# Fitting a nanobody to a MutS-like domain

A tyrosine sits on a strand near the end of this target, sharing a surface with an N-terminal helix and several loops. The target is a Bacteroides protein containing a DNA mismatch repair MutS-like N-terminal domain, and the binder is a 116-residue nanobody.

Target sequence: MIELFDNLKNIYPDKIILLRIDNYYELYREDAKRASGVLHINALTRIVNDEDISVIRFHMQDLSRNLEKLVRGGLKVAIYDDKL

Starting nanobody: QVQLQESGGGLVQAGGSLRLSCAASGNTLSKHILGWYRQAPGKEREFVAGIFGSTTNQADSVKGRFTISRDNAKNTVYLQMNSLKPEDTAVYYCAAQGAHPPSGYWGQGTQVTVSS

Computed backbone of the complex, before any changes:
């Protein structure tokens, strides 16, 4: 999953990537840090391939509300959700 | 299972152009994140250019010189390289990333050598 995020960042370097994982959207790395302040969600640390990665997540039911907060916070957003 | 085959590499003088091709077999690439990467001797592999849907991006070091494109009918992705410099010398790899199931595919690579 982190590889998918990194590949999407290569395409959309200036956008916050929201990645659908089951019933949640997740943000990684610097995207997580930037979004944490805007959404008031504390970032957690996840170990992936021996690397510490900042992660935030929120339930898919909160997408519209959190998307509005991100955009009003001046962030451009791309959503990867293969269930849409 | 996707298989990727690069072609079009070779020796070219600085200022010249090459077009790399990456033909895919086994599956359609329309939903994949597609990219070109390169690795020079003694260096880490680096992103060169990528395409997803209608959106493309290139690494800063090649912006204005390299263009990624694709032909869905031929299931092929291209890298047009213009104004080549000796620092572009590397093995160039085509890559495809799928999400369902999660999958990553790499070609064998094609050598590009730019002489001064």
């Amino acid at each position: 999953m982190i590889e998918l995020f990194d590949n999407l960042k290569n395409i959309y370097p200036d956008k916050i990537i929201l990645l659908r994982i089951d019933n949640y959207y997740e943000l990684y790395r610097e995207d997580a840090k930037r979004a944490s302040g805007v959404l008031h969600i504390n970032a957690l640390t996840r170990i992936v391939n021996d690397e510490d990665i900042s992660v935030i997540r929120f339930h898919m039911q909160d997408l519209s509300r959190n998307l509005e907060k991100l955009v009003r916070g001046g962030l451009k957003v791309a959503i990867y959700d293969d269930k849409l | 299972q996707v298989q990727l085959q690069e072609s079009g590499g070779g020796l070219v003088q600085a200022g010249g152009s090459l077009r790399l091709s990456c033909a895919a077999s086994g599956n359609t690439l329309s939903k994949h994140i597609l990219g070109w990467y390169r690795q020079a001797p003694g260096k880490e592999r680096e992103f060169v250019a990528g395409i997803f849907g209608s959106t493309t991006n290139q690494a800063d070091s090649v912006k204005g010189r390299f263009t990624i494109s694709r032909d869905n009918a031929k299931n092929t992705v291209y890298l047009q390289m213009n104004s080549l410099k000796p620092e572009d010398t590397a093995v160039y790899y085509c890559a495809a990333q799928g999400a369902h199931p999660p999958s990553g595919y790499w070609g064998q690579g094609t050598q590009v050598t730019v002489s001064s």

Every structure and outcome here is a model's prediction, untested by experiment. Numbering is sequential along each chain, and each variant is built on and compared with the best design so far.

## CDR2 and the end of the helix

Evaluate p.Gly50Leu with p.Asn57Asp: better binder, worse binder, or equivalent?

Prediction: a far worse binder. The nanobody's Gly50 grazes target Ile11, while its Asn57 hydrogen-bonds to the target's Asn10 backbone and rests against Ile11 and Pro13. The variant has no reliable pose, and the two replacements' effects cannot be separated.

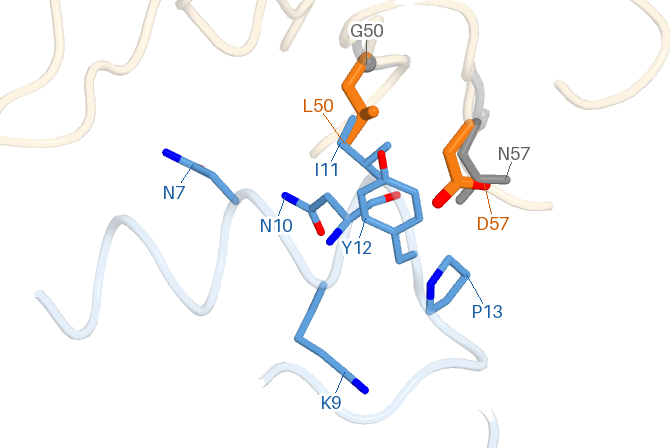
Replacements p.Gly50Leu and p.Asn57Asp overlaid on the earlier pose near Asn10 and Ile11, with old side chains gray, new ones orange and target residues blue. These views use one predicted model apiece and draw its polar contacts as dashes; some don't hold up in repeat predictions, and the text doesn't count them.

Does p.Asn57Met improve binding to the target?

Prediction: no, it makes binding far worse. No convincing complex forms. Methionine lacks the amide that bonds to the target's Asn10 backbone, a plausible cause.

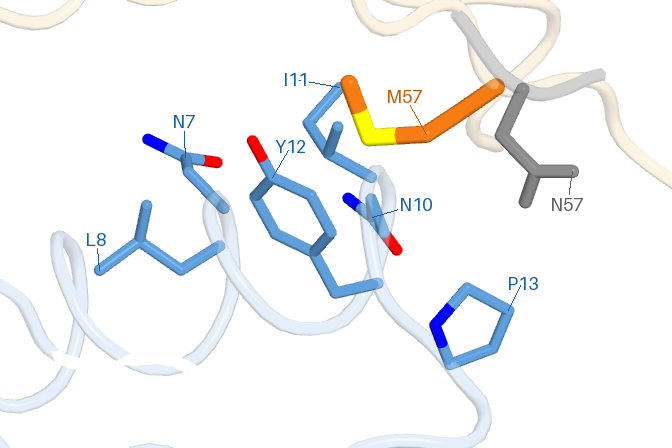
Replacement p.Asn57Met overlaid on the earlier pose, beside target Asn10, Ile11 and Pro13.

Is the variant combining p.Phe52Tyr and p.Asn57Phe worth pursuing?

Prediction: no, it binds far worse. Binder Phe52 normally nestles against target Leu8, Ile11, Tyr12 and Tyr80, but this variant finds no dependable placement. Losing the amide at 57 could suffice, so tyrosine's effect is unknown.

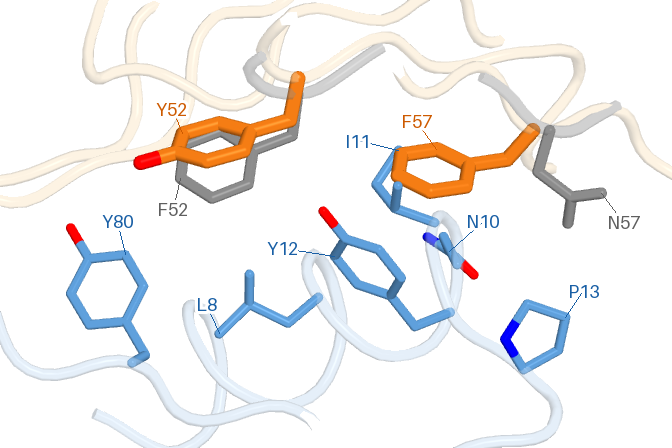
Replacements p.Phe52Tyr and p.Asn57Phe overlaid on the earlier pose, with target Asn10, Tyr12 and Tyr80.

Does p.Phe52Trp compromise binding?

Prediction: no, it roughly matches the best design so far. Tryptophan touches the same target residues as phenylalanine, suggesting that this hydrophobic patch accepts a larger ring without rewarding it. Phe52 stays.

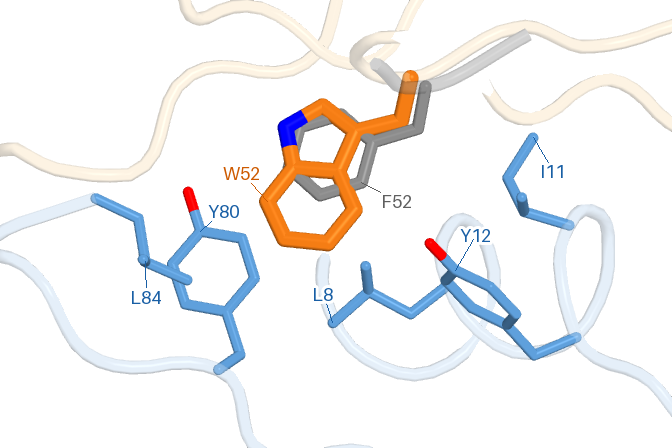
Replacement p.Phe52Trp among target Leu8, Ile11, Tyr12 and Tyr80.

Does p.Gly50Asp improve or worsen binding?

Prediction: it worsens it greatly. Glycine's faint contact with target Ile11 gives way to an uncertain pose. There may be little room here, especially for a charge beside a hydrophobic residue.

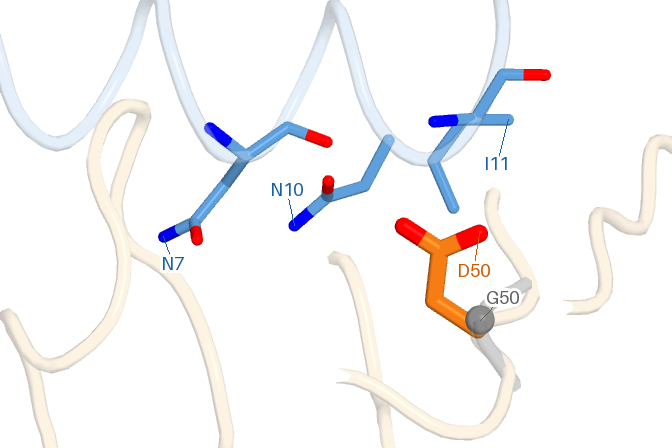
Replacement p.Gly50Asp overlaid on the earlier pose, near target Asn7, Asn10 and Ile11.

Evaluate p.Gly50Tyr: better, worse, or equivalent?

Prediction: far worse, again without a credible pose. Leucine (in a pair), aspartate and tyrosine differ in chemistry but all add bulk, so crowding near target Ile11 is the simplest inference.

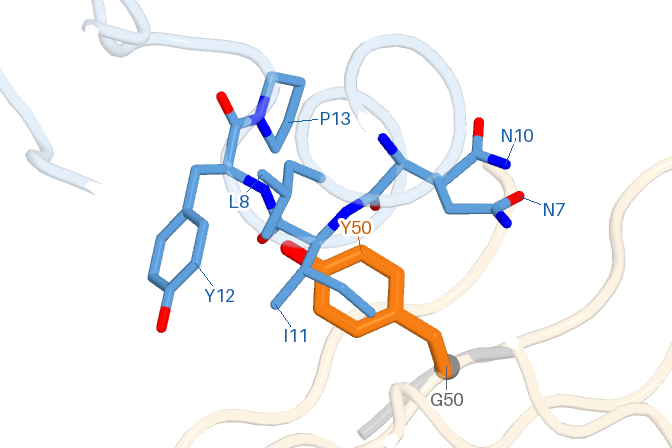
Replacement p.Gly50Tyr overlaid on the earlier pose, near target Asn10, Ile11 and Tyr12.

## CDR3, CDR1 and the surface around Tyr80

Does p.Gly98Arg improve binding?

Prediction: yes. Gly98 in CDR3 has no lasting contact, whereas arginine lies against target Asp82, forms a salt bridge with it and hydrogen-bonds to its backbone. Pairing opposite charges probably secures the loop.

Elsewhere, binder Lys31 gains hydrogen bonds to target Tyr80 and Leu84, and binder Ala99 reaches target Met1, though binder Phe52 slips off Leu8. Arg98 is carried forward.

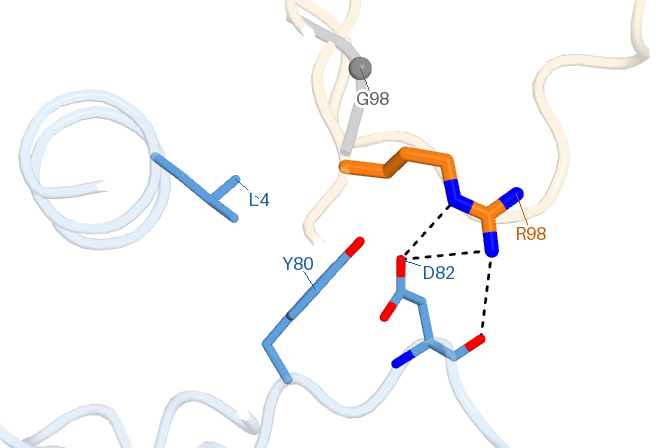
Replacement p.Gly98Arg with target Leu4, Tyr80 and Asp82.

Is the p.Ala99Ser variant worth pursuing?

Prediction: no, it binds worse. Binder Ala99 presses against target Met1 and Tyr80, and its backbone hydrogen-bonds to Tyr80 and Asp82. Serine adds a side-chain bond to Asp82 but loses the Tyr80 packing. A hydroxyl may suit this largely nonpolar spot poorly.

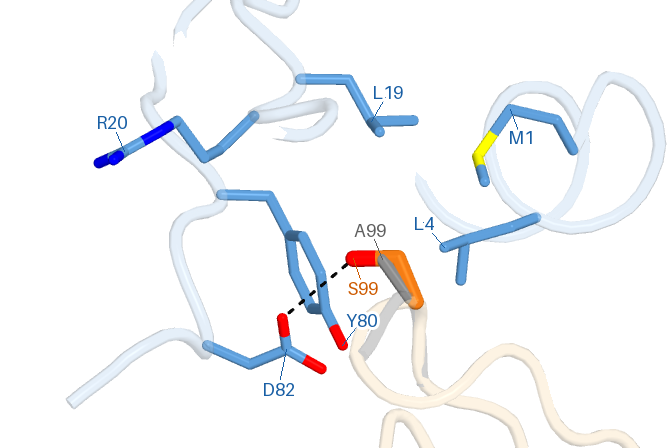
Replacement p.Ala99Ser with target Met1, Tyr80 and Asp82.

Does p.Ile33Val compromise binding?

Prediction: no, it's an improvement. In CDR1, valine keeps isoleucine's current contacts with target Leu4, Asn7, Leu8 and Tyr80, so these don't explain the gain. New hydrogen bonds link binder Lys31 to the target's Asp82 backbone and binder Gln97 to target Glu3. Perhaps the smaller side chain lets its neighbors settle closer. Val33 joins Arg98.

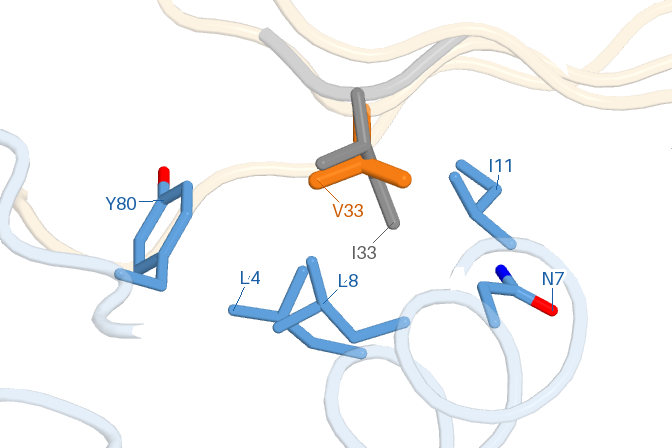
Replacement p.Ile33Val among target Leu4, Asn7, Leu8 and Tyr80.

Does p.Ile51Lys with p.Ala99Asn improve or worsen binding?

Prediction: the pair worsens it. Position 51 in CDR2 only brushes target Ile11, before and after. Asn99 trades packing on target Met1 and Tyr80 for Leu4 and Leu19, bonding to Arg20's backbone instead of to Tyr80. Binder Arg98 gains a bond to the target's Asp82 backbone as binder Lys31 loses one. Leaving Tyr80 may be costly, but neither replacement is isolated.

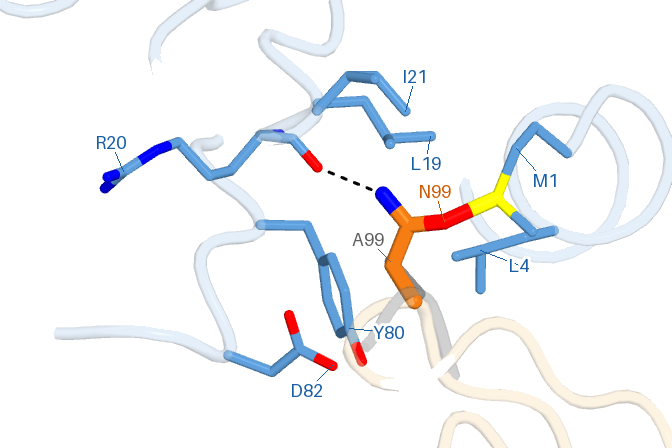
Replacement p.Ala99Asn with target Leu4, Leu19, Arg20 and Tyr80.

Evaluate p.His100Arg: better, worse, or equivalent?

Prediction: far worse. Binder His100 fits against target Arg20, Ile21, Asp82 and Lys83, hydrogen-bonding to Asp82 and Asp22's backbone. Arginine makes a salt bridge and keeps a backbone bond with Asp82, but abandons the other residues. Binder Lys31 and Ala99 also lose contacts with Asp82. The compact ring's fit seems to matter more than added charge.

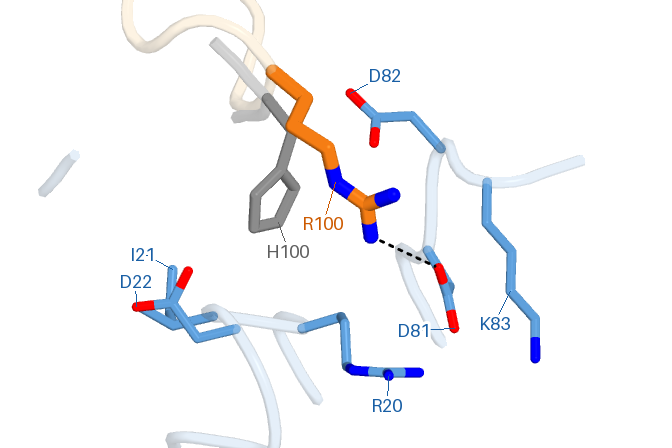
Replacement p.His100Arg with target Arg20, Ile21, Asp22, Asp82 and Lys83.

## The flanks at Tyr12 and Met1

Does p.Thr55Val with p.Asn57Phe improve binding?

Prediction: no, it makes binding far worse. In CDR2, Thr55 leans on target Ile11 and Tyr12 and hydrogen-bonds to the latter, while Asn57 holds the target's Asn10 backbone. Neither new side chain can make those bonds, and the pose becomes unreliable. Valine's own share is unknown.

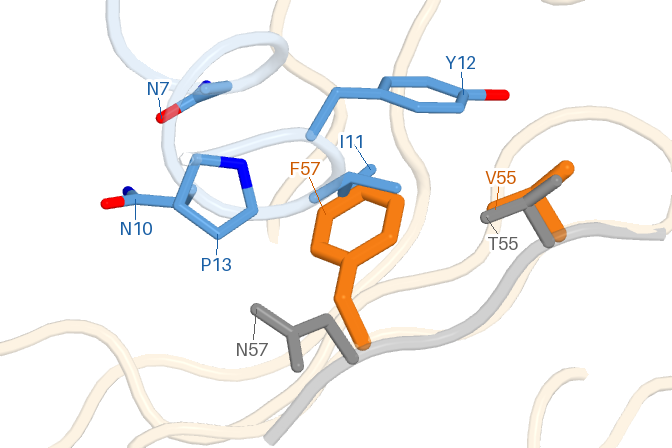
Replacements p.Thr55Val and p.Asn57Phe overlaid on the earlier pose, beside target Asn10, Ile11 and Tyr12.

Is the p.Pro102Lys variant worth pursuing?

Prediction: not for binding, which is about unchanged. Both side chains at this CDR3 position touch target Met1. Binder Lys31 loses its bond to target Asp82, and binder Ala99 its packing on target Tyr80, without evident cost. Pro102 stays.

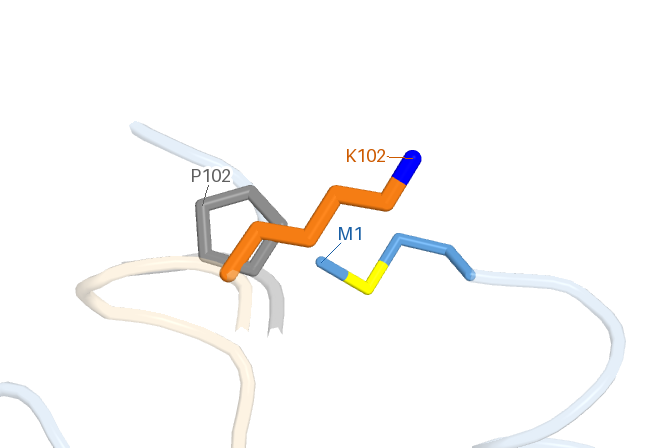
Replacement p.Pro102Lys beside target Met1.

Does p.Ala99Thr compromise binding?

Prediction: yes, it does. Threonine keeps the packing on target Met1 and Tyr80, reaches Leu4 and adds a bond to Asp82, but its backbone no longer bonds to Tyr80. Serine, asparagine and threonine are all larger and more polar than alanine, and either property may disturb the fit.

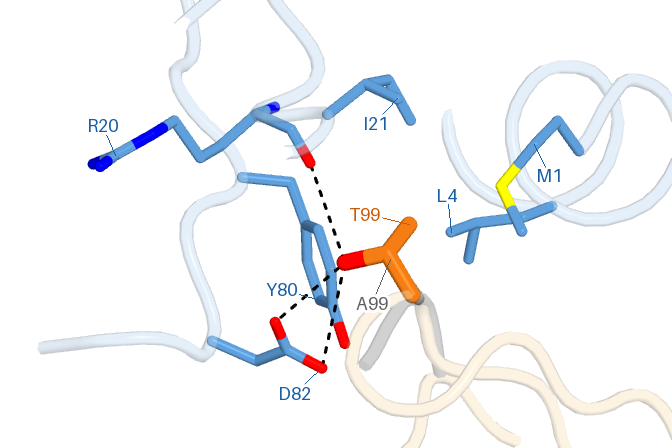
Replacement p.Ala99Thr with target Met1, Leu4, Tyr80 and Asp82.

## Along the helix from Glu3 to Ile11

Does p.Gly35Ile with p.Gln97Tyr improve or worsen binding?

Prediction: the pair improves it. Gly35 in CDR1 has no stable contact, while isoleucine reaches target Asn7. In CDR3, Tyr97 gives up glutamine's hydrogen bonds to target Glu3 and Asn7, and lies across Glu3, Leu4 and Asn7. Binder Val33 releases Asn7, and binder Pro102 releases target Met1. Fuller coverage of the helix may outweigh these losses, though credit belongs to the pair. Both are carried forward.

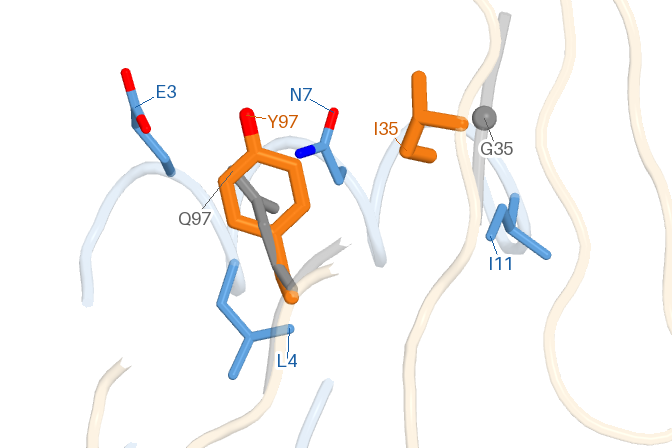
Replacements p.Gly35Ile and p.Gln97Tyr with target Glu3, Leu4 and Asn7.

Evaluate p.Ile51Leu with p.Asn57Leu: better, worse, or equivalent?

Prediction: far worse, with no trustworthy pose. Binder Ile51 hardly meets target Ile11, while leucine at 57 cannot reproduce the bond to the target's Asn10 backbone. Every variant lacking Asn57 fares this way, which points to that position without clearing Leu51.

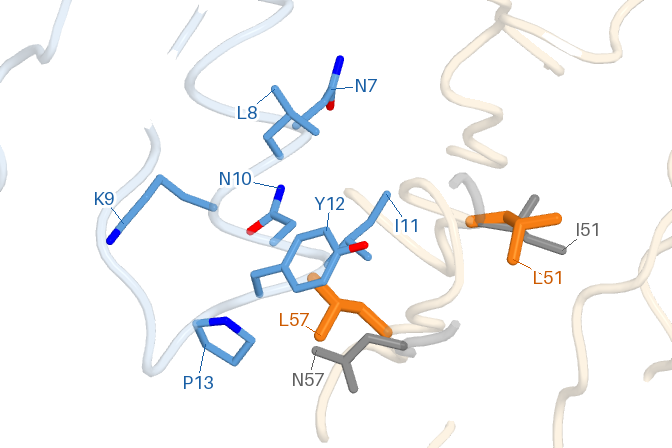
Replacements p.Ile51Leu and p.Asn57Leu overlaid on the earlier pose, near target Asn10 and Ile11.

## The whole interface

The best design overall carries p.Ile33Val, p.Gly35Ile, p.Gln97Tyr and p.Gly98Arg. It is predicted to bind far better than the start, with a confidently modelled interface.

Final nanobody: QVQLQESGGGLVQAGGSLRLSCAASGNTLSKHVLIWYRQAPGKEREFVAGIFGSTTNQADSVKGRFTISRDNAKNTVYLQMNSLKPEDTAVYYCAAYRAHPPSGYWGQGTQVTVSS

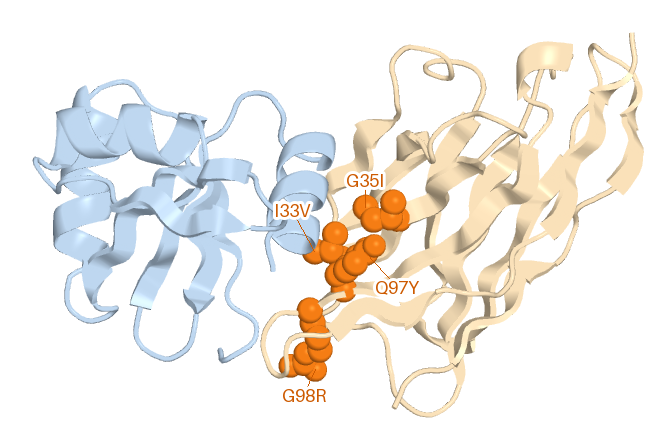
The final complex, with the target pale blue, the binder pale orange and changed side chains as orange spheres.

Against the target's helix and Tyr80, the predictions favor hydrophobic coverage from the binder: valine at 33, an aromatic ring at 52, and Ile35 together with Tyr97. In the final model, framework residues complete this face, with Tyr37 hydrogen-bonding to target Asn7, Arg45 pairing with Glu3 and Phe47 resting on Asn10.

Around target Asp82, they favor arginine at binder position 98, a small nonpolar alanine at 99 and histidine at 100. At the helix's far end, they favor keeping binder Gly50 and the Asn57 amide that meets the target's Asn10 backbone.

The changes to avoid, by these predictions, are added bulk at binder position 50, replacing Asn57, larger polar side chains at 99, and arginine at 100, where a salt bridge comes at the expense of a close fit.